# Fitting a helical minibinder to acylphosphatase

A histidine, set between a phenylalanine and a tryptophan, marks the loop-rich site on our target, a eukaryotic acylphosphatase. The binder is a 78-residue miniprotein that meets this site with its second and third helices.

Target sequence: METHTYHIRGKVQNVMFRQTLIRAALNRGLRGGATNEKPDKHLVSLTLSGQKNKIDEIINFLKSGQSLNSWHAQAQSVNELPNVIPIEQHQVTTDNVDQFHWNPSVQFYLN

Starting binder: SREELRREFEELIRQIDELKAYLDENHPDERAVRFAVDFLRDDVANMLYYLDEDLPEDIEDLRRAREFLRFLRAHVEQ

Co-folded model of the target and the binder:
């Protein structure tokens, strides 16, 4: 059981980045949360908690620069923070992500 | 133009607020759709906050947000 928080920069706001990521975390049995940070349109904070190898699957995908979905959500950099942002402080979490009606036009590449 | 796009985002906010008011009055227990409407409103407000930074991206954001609002309205009317 590990808990890590990251700053992710890239095309990461308004393109279902948080939802794609946290849905993928939920599918891997992780807990997590993601937040659009202001005043930086290109910054999201991400907390993941669970098995290291499952966290690494998501982090390695982000570091690859591949689009997460058909709206071109993608990371340009991933930097781990020294301190954890608790999951309950995030906007989109593994507790609430299933409550969304997802926009039907999006195709997810990271599942 | 940027001014036209700003007016379109502001109109979209009004339309979302109208749907939210309708749901509050007529469907207060429809949690999933009401959450989706709140999420869409926050997302559109975020788009409007950053409007001056990337005009081509803003056009795609507007298109997708309108499509989602249309989807949510259709869901409620069924």
């Amino acid at each position: 059981m590990e808990t890590h928080t990251y700053h992710i920069r890239g095309k990461v706001q308004n393109v279902m980045f948080r939802q794609t990521l946290i849905r993928a975390a939920l599918n891997r049995g992780l807990r997590g949360g993601a937040t659009n940070e202001k005043p930086d349109k290109h910054l999201v904070s991400l907390t993941l908690s669970g098995q290291k190898n499952k966290i690494d699957e998501i982090i390695n995908f982000l570091k690859s620069g591949q689009s997460l979905n058909s709206w071109h959500a993608q990371a340009q950099s991933v930097n781990e923070l020294p301190n954890v942002i608790p999951i309950e402080q995030h906007q989109v979490t593994t507790d609430n992500v299933d409550q969304f009606h997802w926009n039907p036009s999006v195709q997810f590449y990271l599942n | 133009s940027r001014e036209e796009l700003r007016r379109e985002f502001e109109e979209l906010i009004r339309q979302i607020d109208e749907l939210k008011a309708y749901l509050d009055e007529n469907h207060p227990d429809e949690r999933a759709v009401r959450f989706a409407v709140d999420f869409l409103r926050d997302d559109v407000a975020n788009m409007l906050y950053y409007l001056d930074e990337d005009l081509p991206e803003d056009i795609e954001d507007l298109r997708r947000a309108r499509e989602f609002l249309r989807f949510l309205r259709a869901h409620v009317e069924q």

Nothing here is measured at the bench: every structure and every verdict on a mutation comes from computation. Each design makes one mutation in the incumbent, the best binder so far, and is compared with it. Mutated positions always belong to the binder.

1. Q: What does Phe39Asn do in helix 2? A: This design is predicted to bind worse. Phe39 rests against the target's Gln19, Val92 and Phe100, and with asparagine no reliable pose emerges. A small polar amide probably cannot replace a ring on this partly hydrophobic patch. The starting binder remains the incumbent.

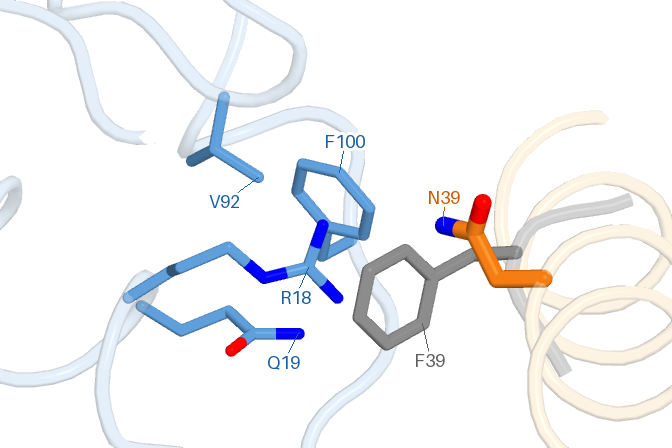
Phe39Asn beside target Arg18, Gln19, Val92 and Phe100, with the old side chain gray, the new one orange and target residues blue. Here and below, any dashes link polar atoms that lie close in one sampled model; the text counts only contacts that most of the models share.

2. Q: How does Arg31Lys, also in helix 2, fare? A: Predicted binding is essentially unchanged. Arg31 has no lasting contact with the target, and lysine only grazes the target's Gln99, while binder Val33 settles against target His101. The swap keeps the charge at a seemingly peripheral spot, and it is not carried forward.

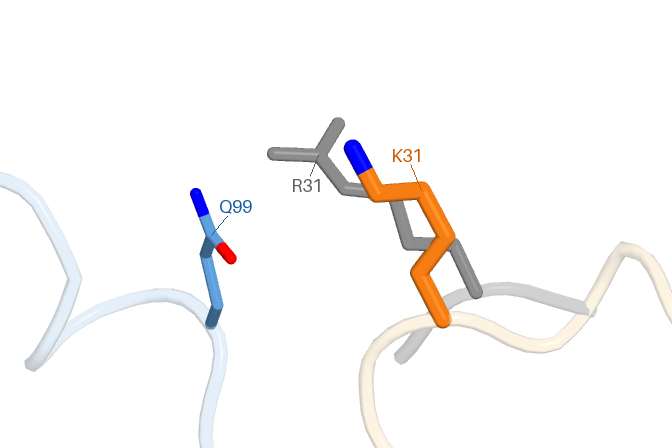
Arg31Lys with the target's Gln99.

3. Q: What happens with Met47Arg in helix 2? A: The mutation is predicted to destabilize the complex severely, and it is dropped. Met47 lies against the target's Asn14, whereas the arginine design has no dependable pose. Methionine is flexible and uncharged, so the likely cost is forcing a bulky charged group into close packing.

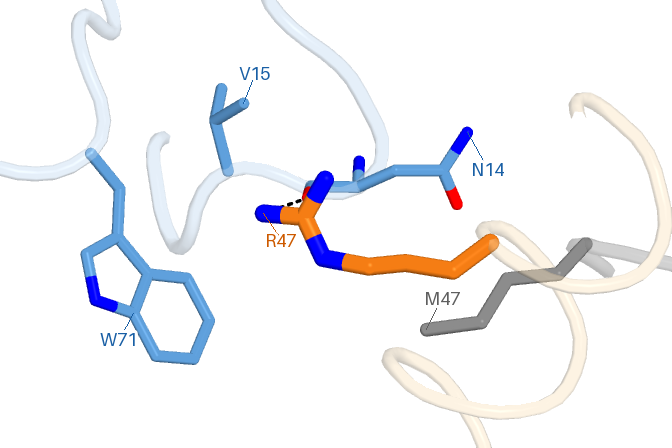
Met47Arg near the target's Asn14, Val15 and Trp71.

4. Q: And Ala36Leu, in the same helix? A: The design is predicted to bind worse, so the incumbent stays. Ala36 only brushes the target's His101, and with leucine the binder cannot be placed with confidence. A bulky, purely nonpolar branch may fit poorly beside that loop.

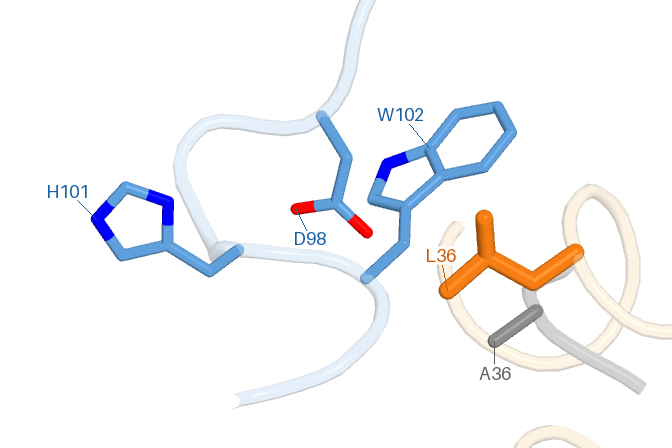
Ala36Leu with the target's Asp98, His101 and Trp102.

5. Q: What comes of Arg31Gln? A: It makes no real difference to predicted binding and is set aside. Neither arginine nor glutamine holds a steady contact with the target. Together with the lysine result, this suggests that the positive charge here matters little.

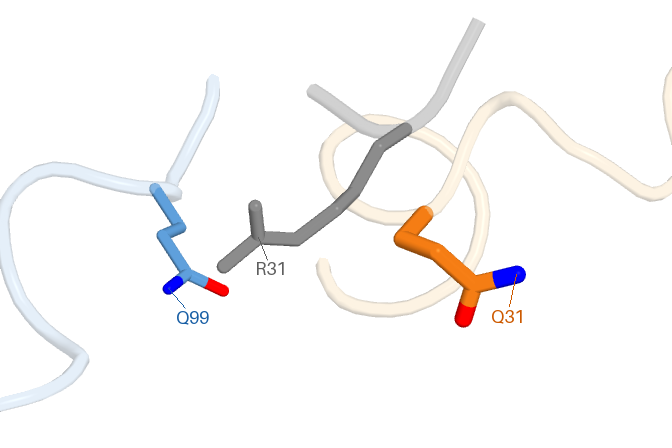
Arg31Gln with the target's Gln99.

6. Q: How does Ala36Asp compare with the incumbent? A: The two are predicted to bind about equally well, and alanine stays. Where alanine skims the target's His101, aspartate packs against Phe100 and His101 and hydrogen bonds to the histidine's side chain and backbone. Those bonds may just repay the cost of taking a charge out of water, a compensation leucine cannot offer.

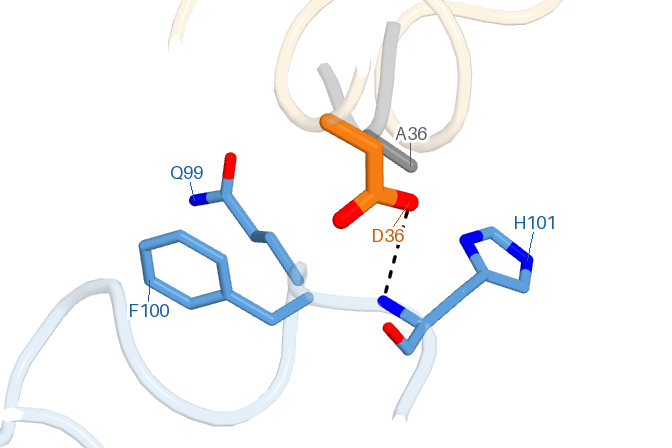
Ala36Asp beside the target's Qln99, Phe100 and His101.

7. Q: What does Leu72Tyr do in helix 3? A: The predicted stability of the complex stays much the same. Leu72 just reaches the target's His101, and tyrosine makes no consistent contact. Elsewhere, binder Arg64 picks up target Asn14 and binder Phe68 picks up target Trp71, with no net benefit. The mutation is not kept.

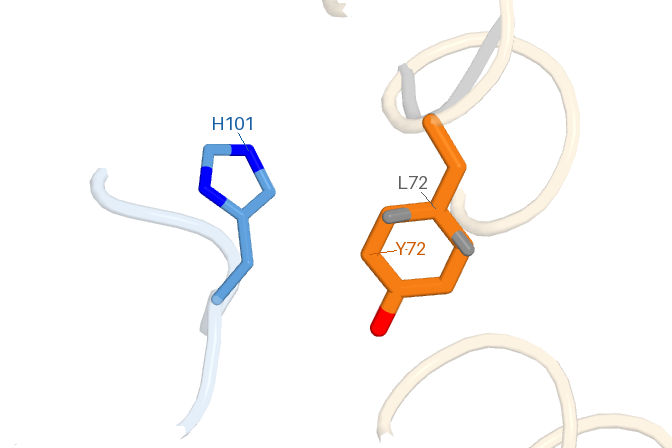
Leu72Tyr near the target's His101, with the old binder laid onto the new pose.

8. Q: What about Phe35Tyr in helix 2? A: Predicted binding holds level, so the incumbent stands. Phe35 packs against the target's Asn96 and Phe100. Tyrosine keeps that packing, extends it to Gln99 and hydrogen bonds to Asn96, while binder Val33 meets target His101. The shared ring seems to matter more than the hydroxyl.

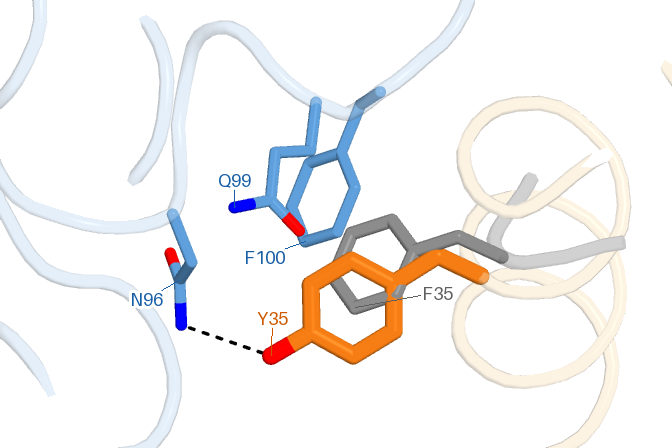
Phe35Tyr with the target's Asn96, Gln99 and Phe100.

9. Q: How does Asp61Arg in helix 3 turn out? A: This design is predicted to bind far worse and is discarded. Asp61 hardly touches the target's Asn14, yet arginine leaves no trustworthy pose, so direct contacts explain little. The target's Lys11 and Lys41 are nearby, and reversing the charge plausibly turns attraction into repulsion.

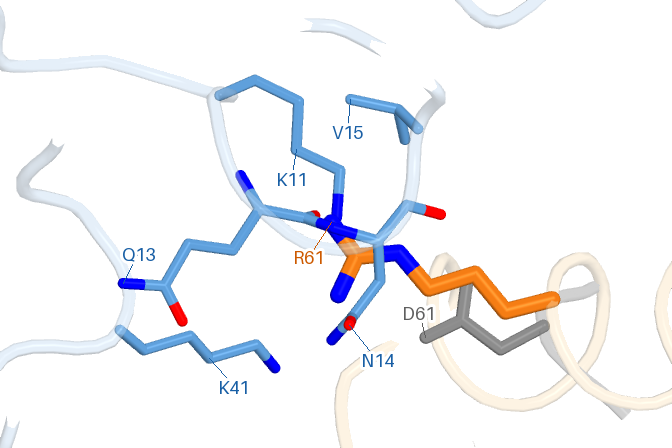
Asp61Arg near the target's Lys11, Gln13, Asn14, Val15 and Lys41, with the variant laid onto the earlier design's pose.

10. Q: What is the effect of Asp43Glu in helix 2? A: It is predicted to stabilize the complex greatly. Aspartate barely reaches the target's Asn14 and Arg18, but glutamate forms a salt bridge with Arg18. The extra methylene appears to bring the same charge within pairing distance. Binder Phe39 also gains packing on target Trp102, while binder His75 leaves target His101. This design becomes the incumbent.

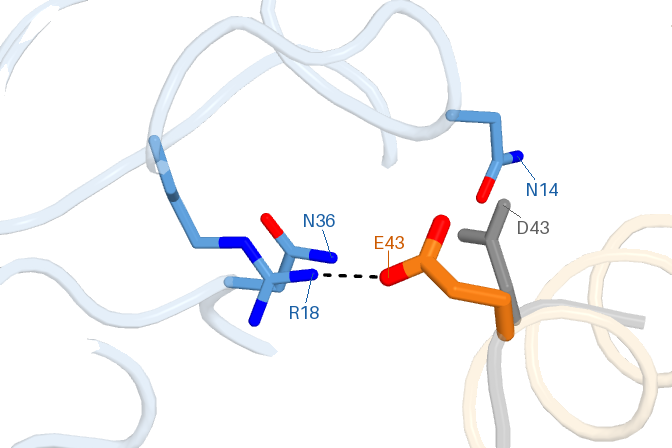
Asp43Glu with the target's Asn14, Arg18 and Asn36.

11. Q: Where does Phe71Thr, in helix 3, lead? A: To a design predicted to bind much worse, which is not kept. Phe71 now spans the target's His101 and Pro104, while threonine reaches only the proline. Binder Leu72 and His75 gain contact with target Trp102, but binder Phe39 loses it, and binder Glu67 loses its hydrogen bond to target Ser105. The broad ring likely keeps the helix seated along this loop.

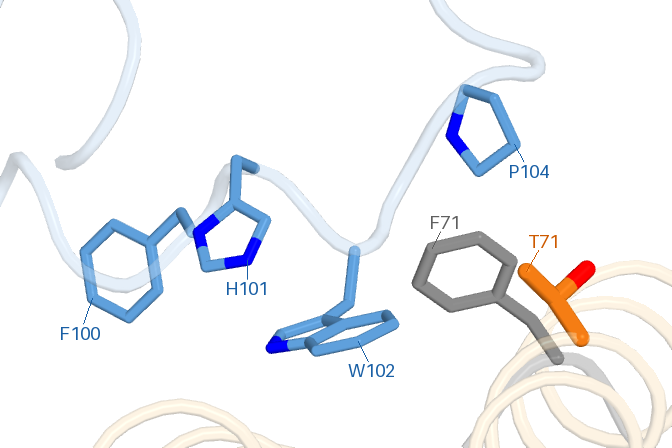
Phe71Thr beside the target's Phe100, His101, Trp102 and Pro104.

12. Q: What does Glu57Ala do in helix 3? A: The complex is predicted to be strongly destabilized, so glutamate stays. Glu57 forms salt bridges with the target's Lys11 and Lys41, and the alanine design yields no convincing pose. A methyl group offers these lysines no countercharge, which probably removes an anchor.

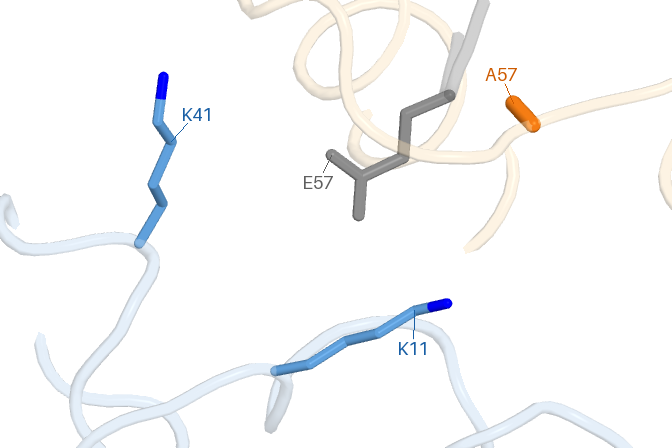
Glu57Ala with the target's Lys11 and Lys41.

13. Q: How does Tyr50Gln in helix 2 fare? A: It is predicted to bind far worse and is dropped. Tyr50 lies across the target's Pro39, Asp40 and Lys41 and hydrogen bonds to the Asp40 backbone. Glutamine bonds to the Pro39 backbone instead and packs only on Lys41, suggesting that an amide cannot stand in for the ring. The interface also shifts: binder Asp58 and Asp61 pair with target Lys41 and Lys11, respectively, but binder Arg64 approaches the like-charged Lys11. Binder Phe39, Asn46 and Arg64 lose contacts with target Trp102, Asn14 and Asn103, in that order.

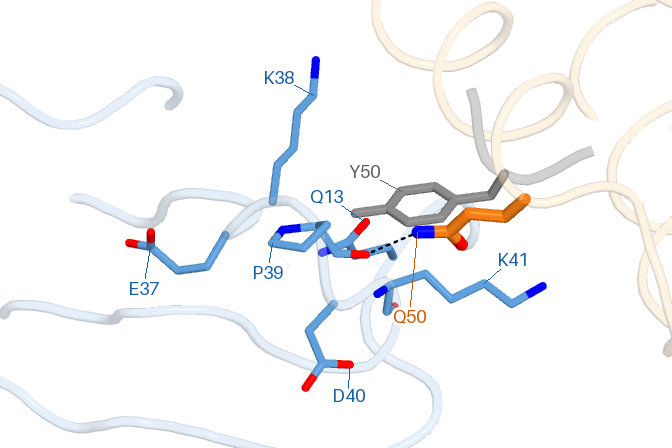
Tyr50Gln along the target's Gln13 and Glu37 through Lys41.

14. Q: And Tyr50Leu? A: Here too the design is predicted to bind much worse, and tyrosine stays. No reliable pose replaces its fit against the target's Pro39, Asp40 and Lys41. Leucine has neither a flat ring nor a hydroxyl, so hydrophobicity alone seems insufficient.

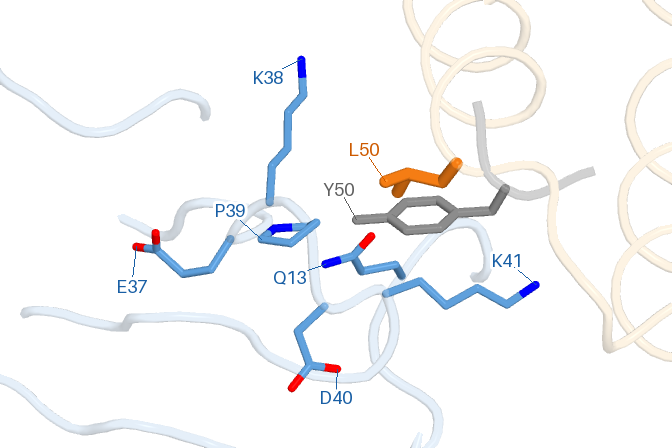
Tyr50Leu beside the target's Gln13 and Glu37 through Lys41.

15. Q: What follows from Glu43Asn? A: The mutation is predicted to destabilize the complex sharply and is rejected. The salt bridge to the target's Arg18 gives way to a hydrogen bond, and binder Glu67 newly packs on target Asn103. Aspartate is short, and asparagine is both short and neutral, so the position appears to need reach and probably charge as well.

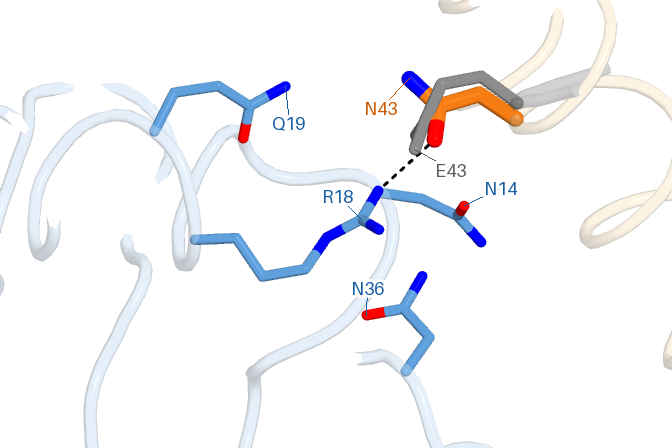
Glu43Asn with the target's Asn14, Arg18, Gln19 and Asn36.

16. Q: What does His75Leu do in helix 3? A: This design is predicted to bind better. In the incumbent, His75 has no stable contact, whereas leucine packs against the target's His101. Binder Phe68 adds contact with target Pro104, though binder Phe39 lets go of target Trp102. A nonpolar side chain may cover the histidine ring more readily. The design takes over as incumbent, carrying Glu43 with it.

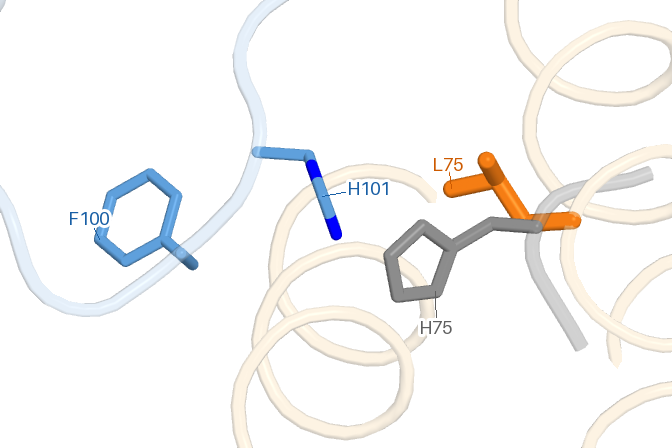
His75Leu with the target's Phe100 and His101.

17. Q: How does Tyr50Trp compare? A: It is predicted to bind worse, and the incumbent holds. Tryptophan keeps the packing on the target's Pro39, Asp40 and Lys41, but hydrogen bonds to Gln13 instead of the Asp40 backbone. Considering glutamine and leucine too, this pocket seems to favor a ring with a hydroxyl at its tip.

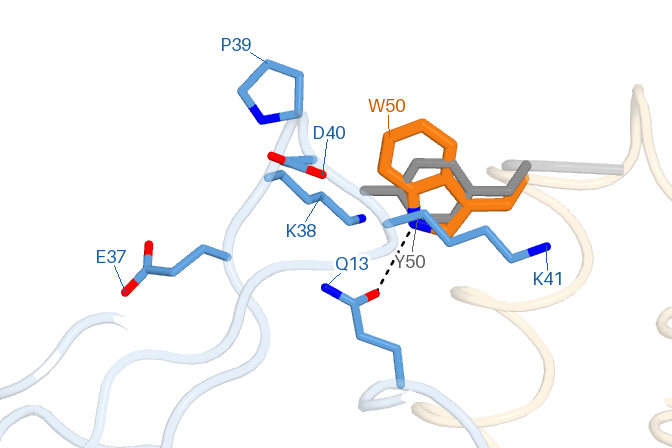
Tyr50Trp against the target's Gln13 and Glu37 through Lys41.

18. Q: What happens with Arg64Met in helix 3? A: The complex is predicted to be heavily destabilized, so arginine stays. Arg64 packs on the target's Trp71 and makes a backbone hydrogen bond with Asn103, while methionine gives no credible pose. It lacks the guanidinium group, which may supply both hydrogen bonding and a cation for the tryptophan ring.

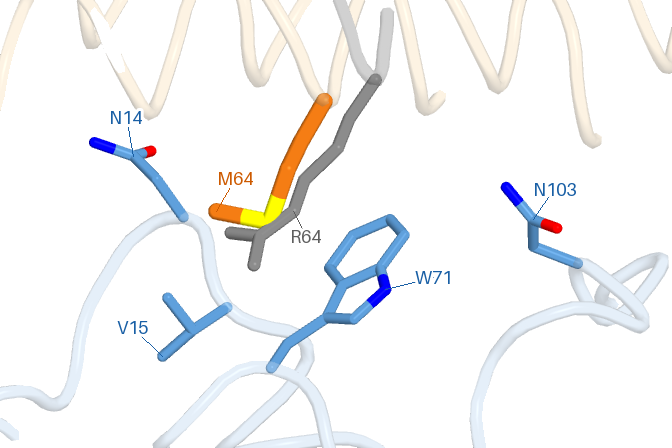
Arg64Met near the target's Asn14, Val15, Trp71 and Asn103.

The best design overall carries Asp43Glu and His75Leu. It is predicted to bind far better than the starting binder, with a confidently modelled interface.

Final binder: SREELRREFEELIRQIDELKAYLDENHPDERAVRFAVDFLRDEVANMLYYLDEDLPEDIEDLRRAREFLRFLRALVEQ

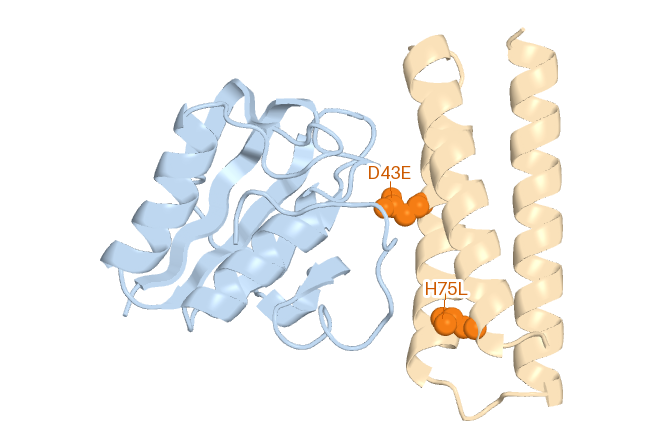
The whole final complex, with the target pale blue, the binder pale orange and the side chains that differ from the start as orange spheres.

What does this target want? The predictions favor acids facing its basic residues: binder Glu43, long enough to reach target Arg18, and binder Glu57 beside target Lys11 and Lys41. They also favor aromatic rings, with binder Phe39 on target Phe100, Phe71 on target Pro104 and specifically Tyr50 along target Pro39 to Lys41. Binder Leu75 suits target His101, Met47 suits target Asn14, and Arg64 suits target Trp71. Binder Phe68 packs widely on the target's histidine loop, though it is never varied.

Binder positions 31, 35 and 72 tolerate the swaps tried, and 36 accepts alanine or aspartate. The predictions argue against leucine at 36, arginine at 47 or 61, methionine at 64, removing the acid at 43 or 57, and replacing the rings at 39, 50 or 71.